Student: The target is a tetracycline repressor-like C-terminal domain-containing protein from Geodermatophilaceae. Its sequence is: MTASVRPLPVGAIAPFVLPADGGSLAADLHELARVWSSAPDATELRALPADPSARAHEELRRGADRVVDEGLALLLQRARDRGEGVPLRPTWVAVRTVRGLLVSRLLGRPLDPAVVPDLVDRVLLPLLRSGLHPV

The starting design is a 71-residue helical minibinder: MAPLEEILEIFLVDARWRGDLDEAREARHDLREYIRDLAEEEGSDEAFEQAEELIRLIDEGFDEVEAEIAA

The predicted pose of the binder on its target:
């Protein structure tokens, strides 16, 4: 198969490719959540394949997983470089949460912006700061 | 609380889209354990009561998604 995975739309990955960091993990997460909670451009929407066993669906799953894994690693590395006490790897709950936000956006169902600040401050930040396993 | 209920919805959307029974079961387990850990960290009777209610919601949602995947 040629071109078995299509690139994700720019809007889906924009928070992970921002040229300037926000100065803190919190600022970076608020920016990511703000972008992914806003209505996507019509040209950025992508119909997801319905059949989970289809090769195109598998390739999109791998692409989404890669974008999330690489993006979170970047955000955590930025935080470590600033001297913030964060782990090398995010928890599985944090990874699934961010991936679910990406998938929801790709399905045209972004989060309600009113929920986003609380989600970041009360869930994502603690998950990303606590490491692989809760104590 | 609303952020944790929103996380559940996000997990269910992702699990339904991925369509893999083993992955859905792992997601259920991870979320249940996270909710329990939050309650244990808080330590209050109210926190444990909230965790029990949220775990019921988690189980109800994943029972439905897992049945859809298995069908």
């Amino acid at each position: 198969m040629t071109a078995s995975v299509r690139p994700l739309p720019v809007g889906a990955i924009a928070p992970f490719v921002l040229p300037a960091d926000g100065g803190s993990l919190a600022a970076d997460l608020h920016e990511l959540a703000r972008v992914w909670s806003s209505a996507p451009d019509a040209t950025e929407l992508r119909a997801l394949p319905a059949d989970p066993s289809a090769r195109a669906h598998e390739e999109l799953r791998r692409g989404a997983d890669r974008v999330v894994d690489e993006g979170l690693a970047l955000l955590l590395q930025r935080a470590r470089d600033r001297g913030e006490g964060v782990p090398l790897r995010p928890t599985w709950v944090a990874v699934r949460t961010v991936r679910g936000l990406l998938v929801s956006r790709l399905l045209g169902r972004p989060l309600d912006p009113a929920v986003v600040p609380d989600l970041v401050d009360r869930v994502l930040l603690p998950l990303l700061r606590s490491g692989l396993h809760p104590v | 609380m609303a952020p944790l209920e929103e996380i559940l919805e996000i997990f269910l959307v992702d699990a339904r889209w991925r369509g893999d029974l083993d992955e859905a079961r792992e997601a259920r387990h991870d979320l249940r354990e996270y909710i329990r850990d939050l309650a244990e960290e808080e330590g209050s009777d109210e926190a444990f009561e909230q965790a029990e209610e949220l775990i019921r919601l988690i189980d109800e949602g994943f029972d439905e998604v897992e049945a859809e995947i298995a069908a």

Where does it sit?

Tutor: Its first two helices cover a mostly helical site, where nonpolar target residues such as L60, V93, V103 and L127 lie among charged ones such as D65, R96 and R99. All structures and binding effects here are computed predictions, not measurements.

Student: What do F11Y, V13Q, W17H and D37F do together?

Tutor: They are expected to hurt greatly, leaving no reliable placement for the binder. Originally, its F11 lies against target V93, R96 and T97, and its W17 nestles among L48, H57, L60, R61 and V103. More polar replacements may suit these surfaces poorly, but no single substitution can be blamed.

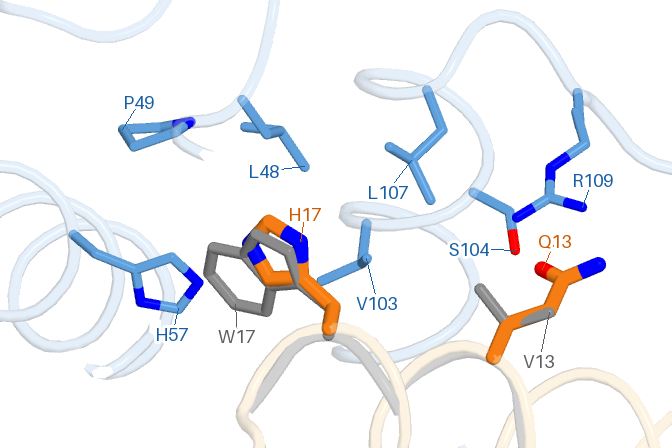
W17H and V13Q, overlaid on the earlier pose near target H57, V103 and S104, with old side chains gray, new ones orange and target residues blue. Each close-up shows one of several predicted models, with close polar atoms joined by dashes; some don't hold up in repeat predictions, and the text doesn't count them.

Student: And W17N alone?

Tutor: That is also expected to hurt badly. The helix 1 tryptophan fills a largely nonpolar pocket and hydrogen bonds to target H57, whereas with asparagine no convincing complex emerges. It is probably too small and polar.

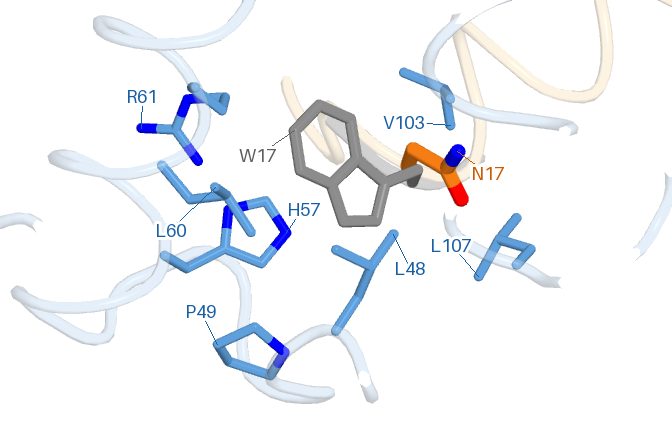
W17N, overlaid on the earlier pose near target L48, H57 and L60.

Student: What about W17F?

Tutor: It is expected to help, and becomes the current lead. Phenylalanine gives up the side-chain hydrogen bond to target H57, keeps the backbone one and adds contact with A64. The compact, nonpolar ring seems to fit the pocket better.

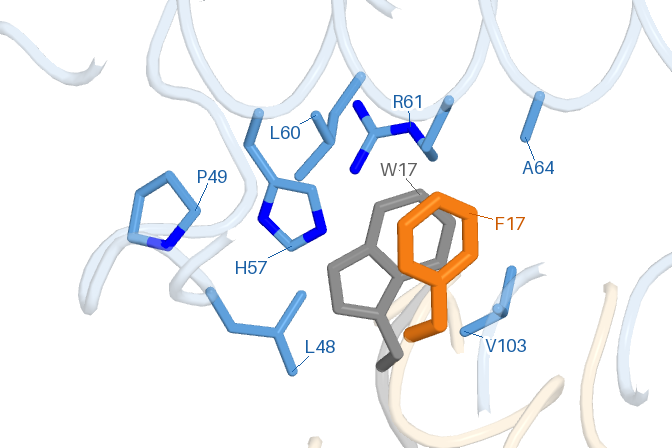
W17F among target L48, L60, A64 and V103.

Student: How does P3E fare on that lead?

Tutor: It is expected to hurt greatly. Proline, early in helix 1, rests against target R122. Glutamate forms a salt bridge there and reaches V123, but also approaches the negative D118. Repulsion might contribute, though the contacts do not clearly explain so large a loss.

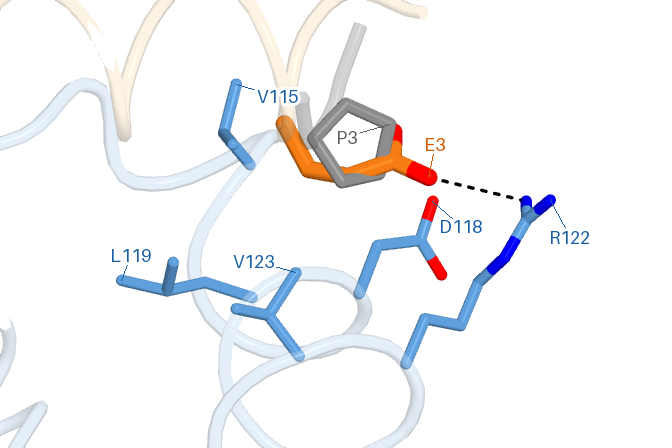
P3E near target D118, R122 and V123.

Student: What about I10L, F11N, F17E and Y34A?

Tutor: This variant is expected to hurt severely, and its position on the target is uncertain. All four original side chains touch the target. Putting a charge into the nonpolar pocket is a plausible cause, but it is not isolated.

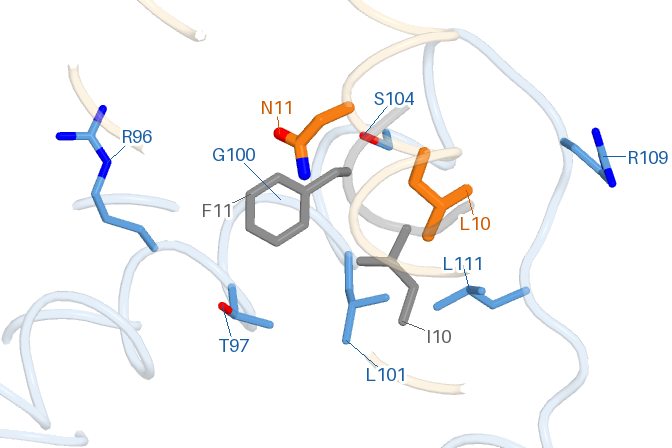
I10L and F11N near target R96, T97 and G100.

Student: And I10L by itself?

Tutor: Alone it is expected to help, so it joins W17F in the current lead. This helix 1 residue stays against target G100 and trades T97 for L111, while binder V13 settles against target V103. Leucine's different branching may fit this surface better.

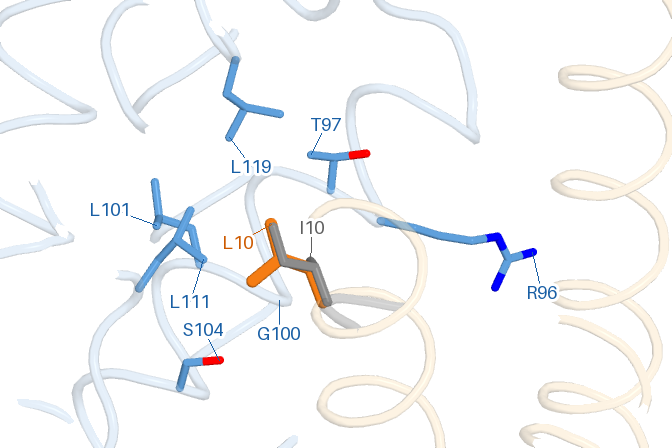
I10L near target T97, G100 and L111.

Student: What happens with R18K, A27Y, Y34V and D37I?

Tutor: Together they are expected to hurt greatly. The binder shifts, and lysine lacks arginine's salt bridge to target D65 and backbone hydrogen bond to R61. Binder I37 gains target V93 and L132, but the new contacts apparently cannot compensate. Individual effects remain unresolved.

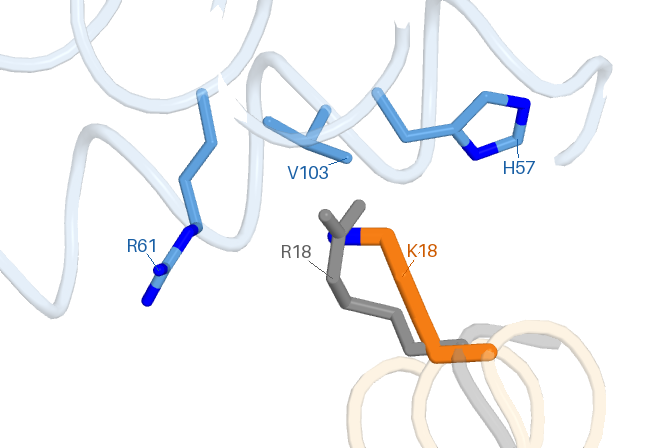
R18K near target H57, R61 and V103, with the old binder overlaid on the new pose.

Student: What does E6Y do?

Tutor: It is expected to make little difference, and is not kept. Either side chain lies against target L111 and V115 from helix 1, so the ring apparently adds little.

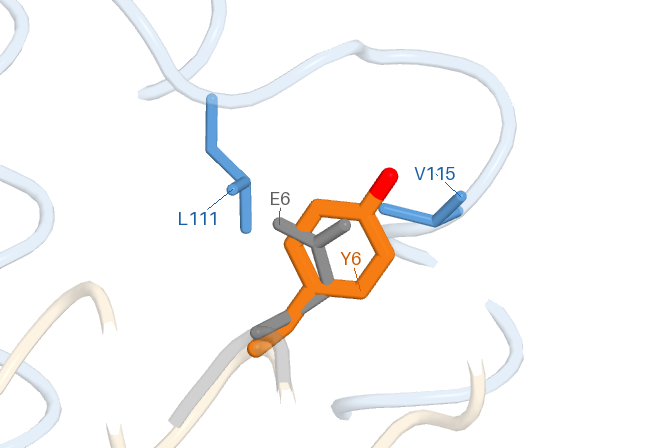
E6Y beside target L111 and V115.

Student: How about P3E, F11N, Y34A and D37F?

Tutor: This combination is expected to help, and all four enter the current lead. On helix 2, D37 only grazed the target, whereas F37 lies against its L127, S130 and L132. The smaller A34 still touches target V93 and L127. On helix 1, N11 exchanges packing against target V93 and R96 for a hydrogen bond to T97, and E3 forms a salt bridge with R122. Each substitution appeared earlier in a losing variant, P3E even alone, so their value probably depends on context.

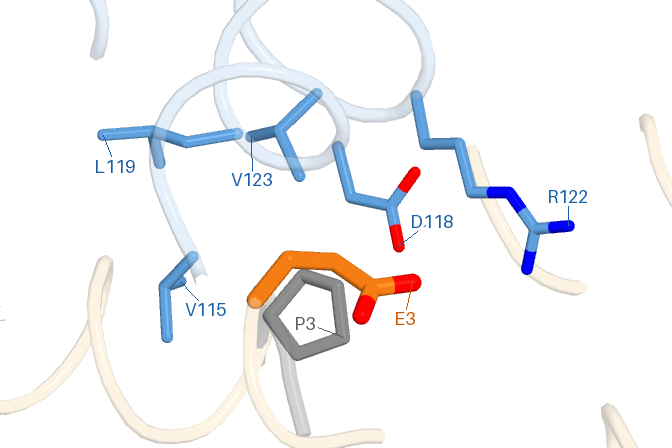
P3E beside target D118, R122 and V123.

Student: What about F17W, R18N, A27V and L31M?

Tutor: They are expected to hurt badly. Tryptophan misses target L48 and A64, and asparagine loses the salt bridge to D65, while binder positions 27 and 31 keep similar contacts. That suggests the helix 1 substitutions matter more, without separating them.

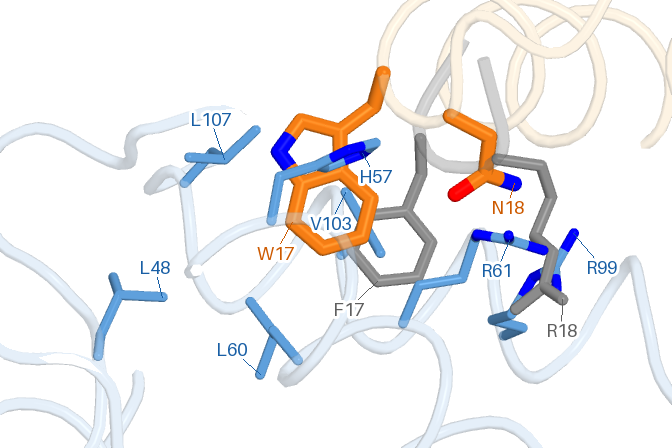
F17W and R18N near target L48, L60, R61 and R99.

Student: And E3G, F17W, F37D and R56E?

Tutor: This set is expected to hurt. Glycine loses the salt bridge to target R122, aspartate leaves the L127 and L132 patch, and tryptophan gives up L48 and A64. Any of these could contribute. Binder position 56, on helix 3, makes no lasting contact either way.

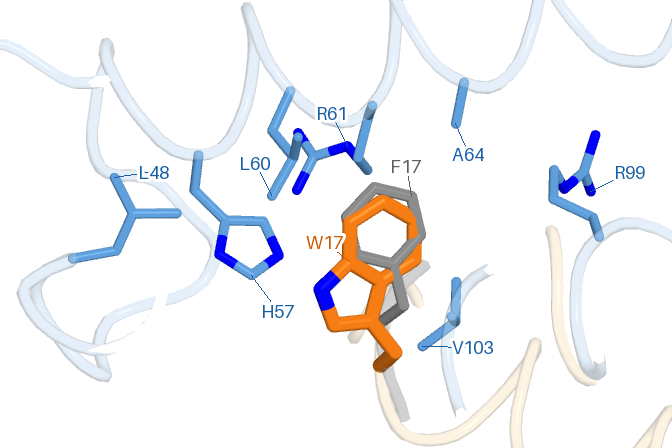
F17W among target L48, H57, L60 and A64.

Student: How does L10Y do?

Tutor: It is expected to hurt. In the current lead, leucine touches target T97 and L101. Tyrosine adds G100 and S104, but binder E6 loses target L111. The larger, more polar ring may fit awkwardly despite touching more.

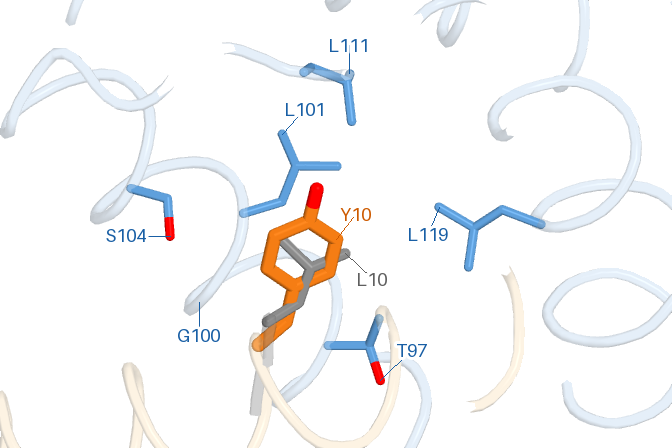
L10Y near target T97, G100, L101 and S104.

Student: What about A2V?

Tutor: It is expected to be roughly neutral, so alanine stays. At the start of helix 1, alanine only brushes target V115 and valine has no persistent contact, so little seems to be at stake.

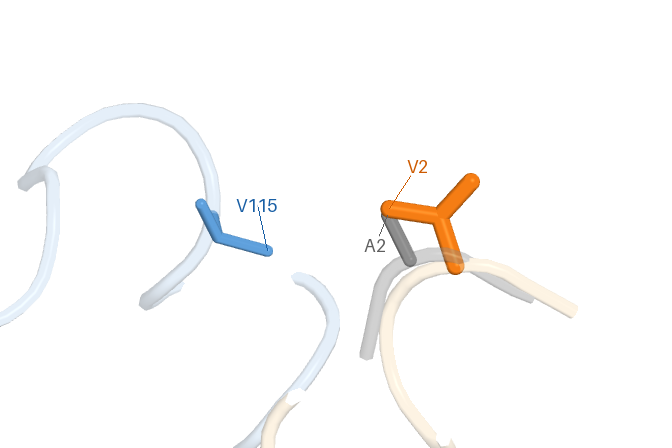
A2V near target V115.

Student: And L10N?

Tutor: That is expected to hurt greatly, with no dependable bound arrangement. Asparagine is close to leucine in size, which suggests that the surface at target T97 and L101 needs a nonpolar partner.

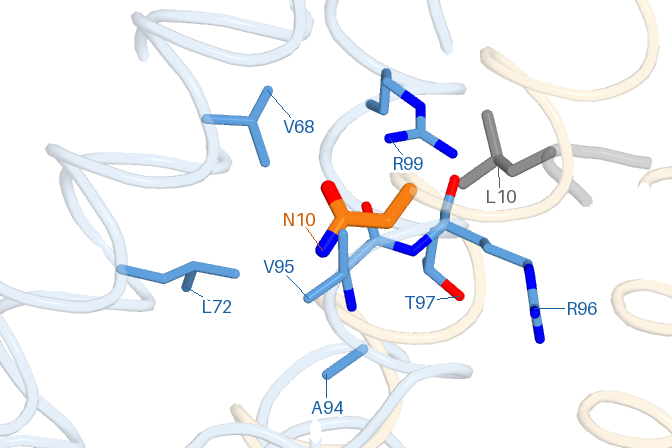
L10N, overlaid on the earlier pose, with target R96, T97 and R99.

Student: What does N11D do?

Tutor: It is expected to hurt severely. Asparagine hydrogen bonds to target T97, while the aspartate variant cannot be placed with confidence. Aspartate's side chain cannot donate a hydrogen bond, and burying its charge may be costly where neutral phenylalanine and asparagine are both accommodated.

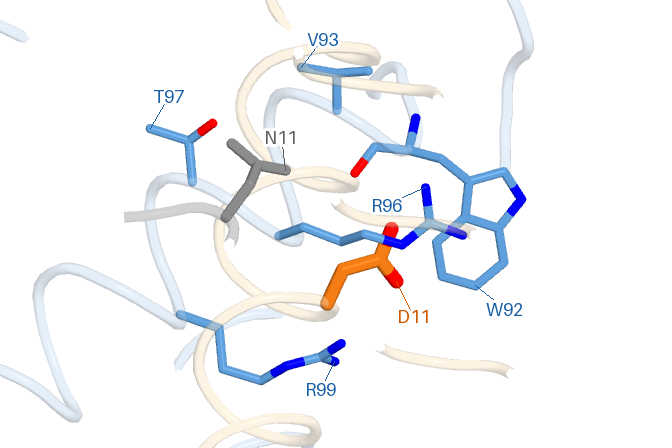
N11D, overlaid on the earlier pose near target V93, R96 and T97.

Student: How about F37L?

Tutor: Leucine here is expected to hurt. It touches target P134 instead of L127, S130 and L132, and binder D30 and A34 lose target H133 and L127, respectively. The broad ring may seat helix 2 better.

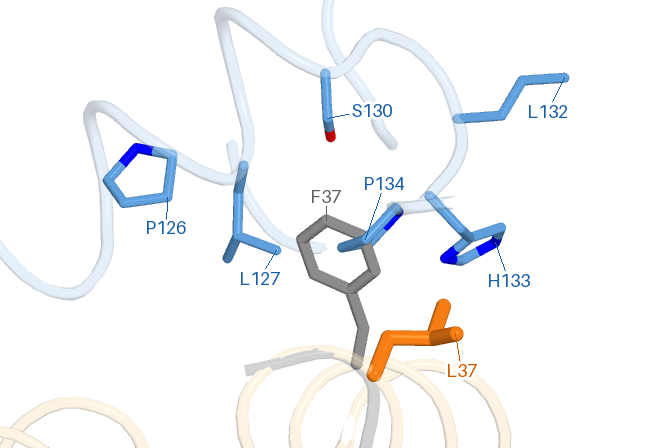
F37L near target L127, S130, L132 and P134.

Student: And E3T?

Tutor: It is expected to hurt greatly. Threonine loses glutamate's contacts with target D118, R122 and V123, and helix 2 loses some packing too. The short, branched side chain may lack the necessary reach.

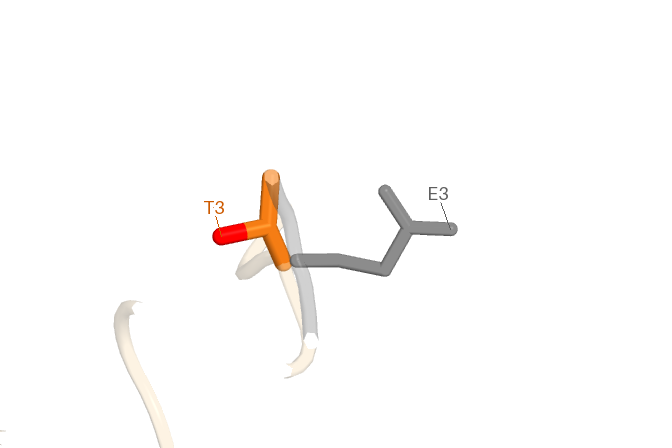
E3T, with the old binder overlaid on the new pose and no target residue near enough to draw.

Student: What about E3W?

Tutor: Little change is expected, and glutamate stays. Tryptophan covers target D118, R122 and V123 without a salt bridge, so in this background reaching that patch may matter more than charge.

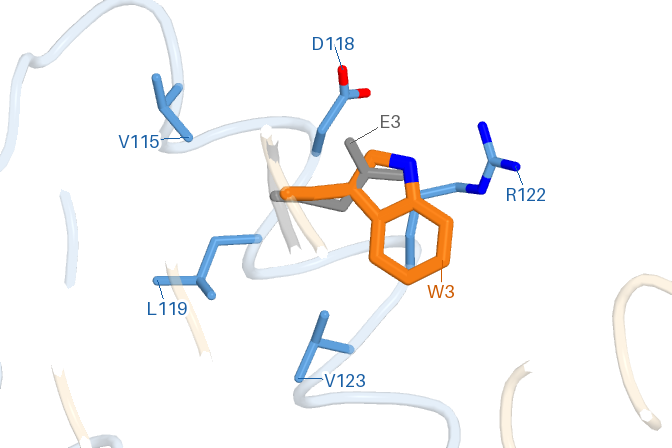
E3W against target D118, R122 and V123.

Student: Which design is best overall?

Tutor: The one carrying P3E, I10L, F11N, W17F, Y34A and D37F, which together are expected to help greatly relative to the start: MAELEEILELNLVDARFRGDLDEAREARHDLREAIRFLAEEEGSDEAFEQAEELIRLIDEGFDEVEAEIAA

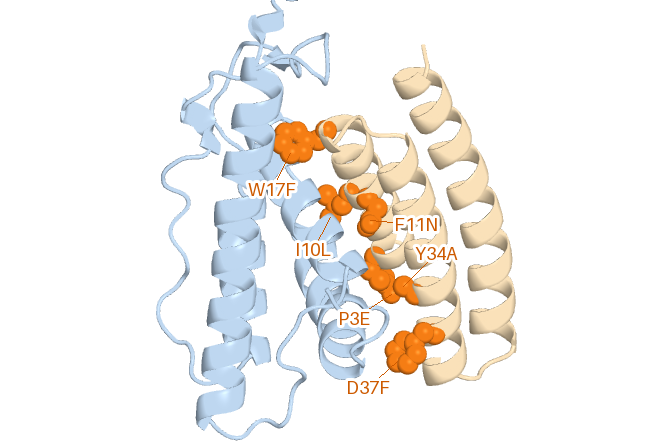
The final complex, with the target pale blue, the binder pale orange and side chains that differ from the start as orange spheres.

Student: So what does this target want from a binder?

Tutor: On helix 1, the predictions favor phenylalanine at 17 for the pocket around target L60 and A64, and leucine at 10 beside T97 and L101. On helix 2, they favor phenylalanine at 37 against target L127 and L132. Alongside that ring and A34, they favor a neutral hydrogen-bonding residue at 11 and a side chain at 3 long enough to reach target R122 and V123.

The favored design also keeps salt bridges from binder D14, R18 and D30 to target R99, D65 and R96, respectively, though no variant isolates them. Binder positions 2 and 6 appear more tolerant. The predictions argue against small polar residues at 10 or 17, tyrosine at 10, aspartate at 11, leucine at 37, threonine at 3, and introducing glutamate at 3 on its own.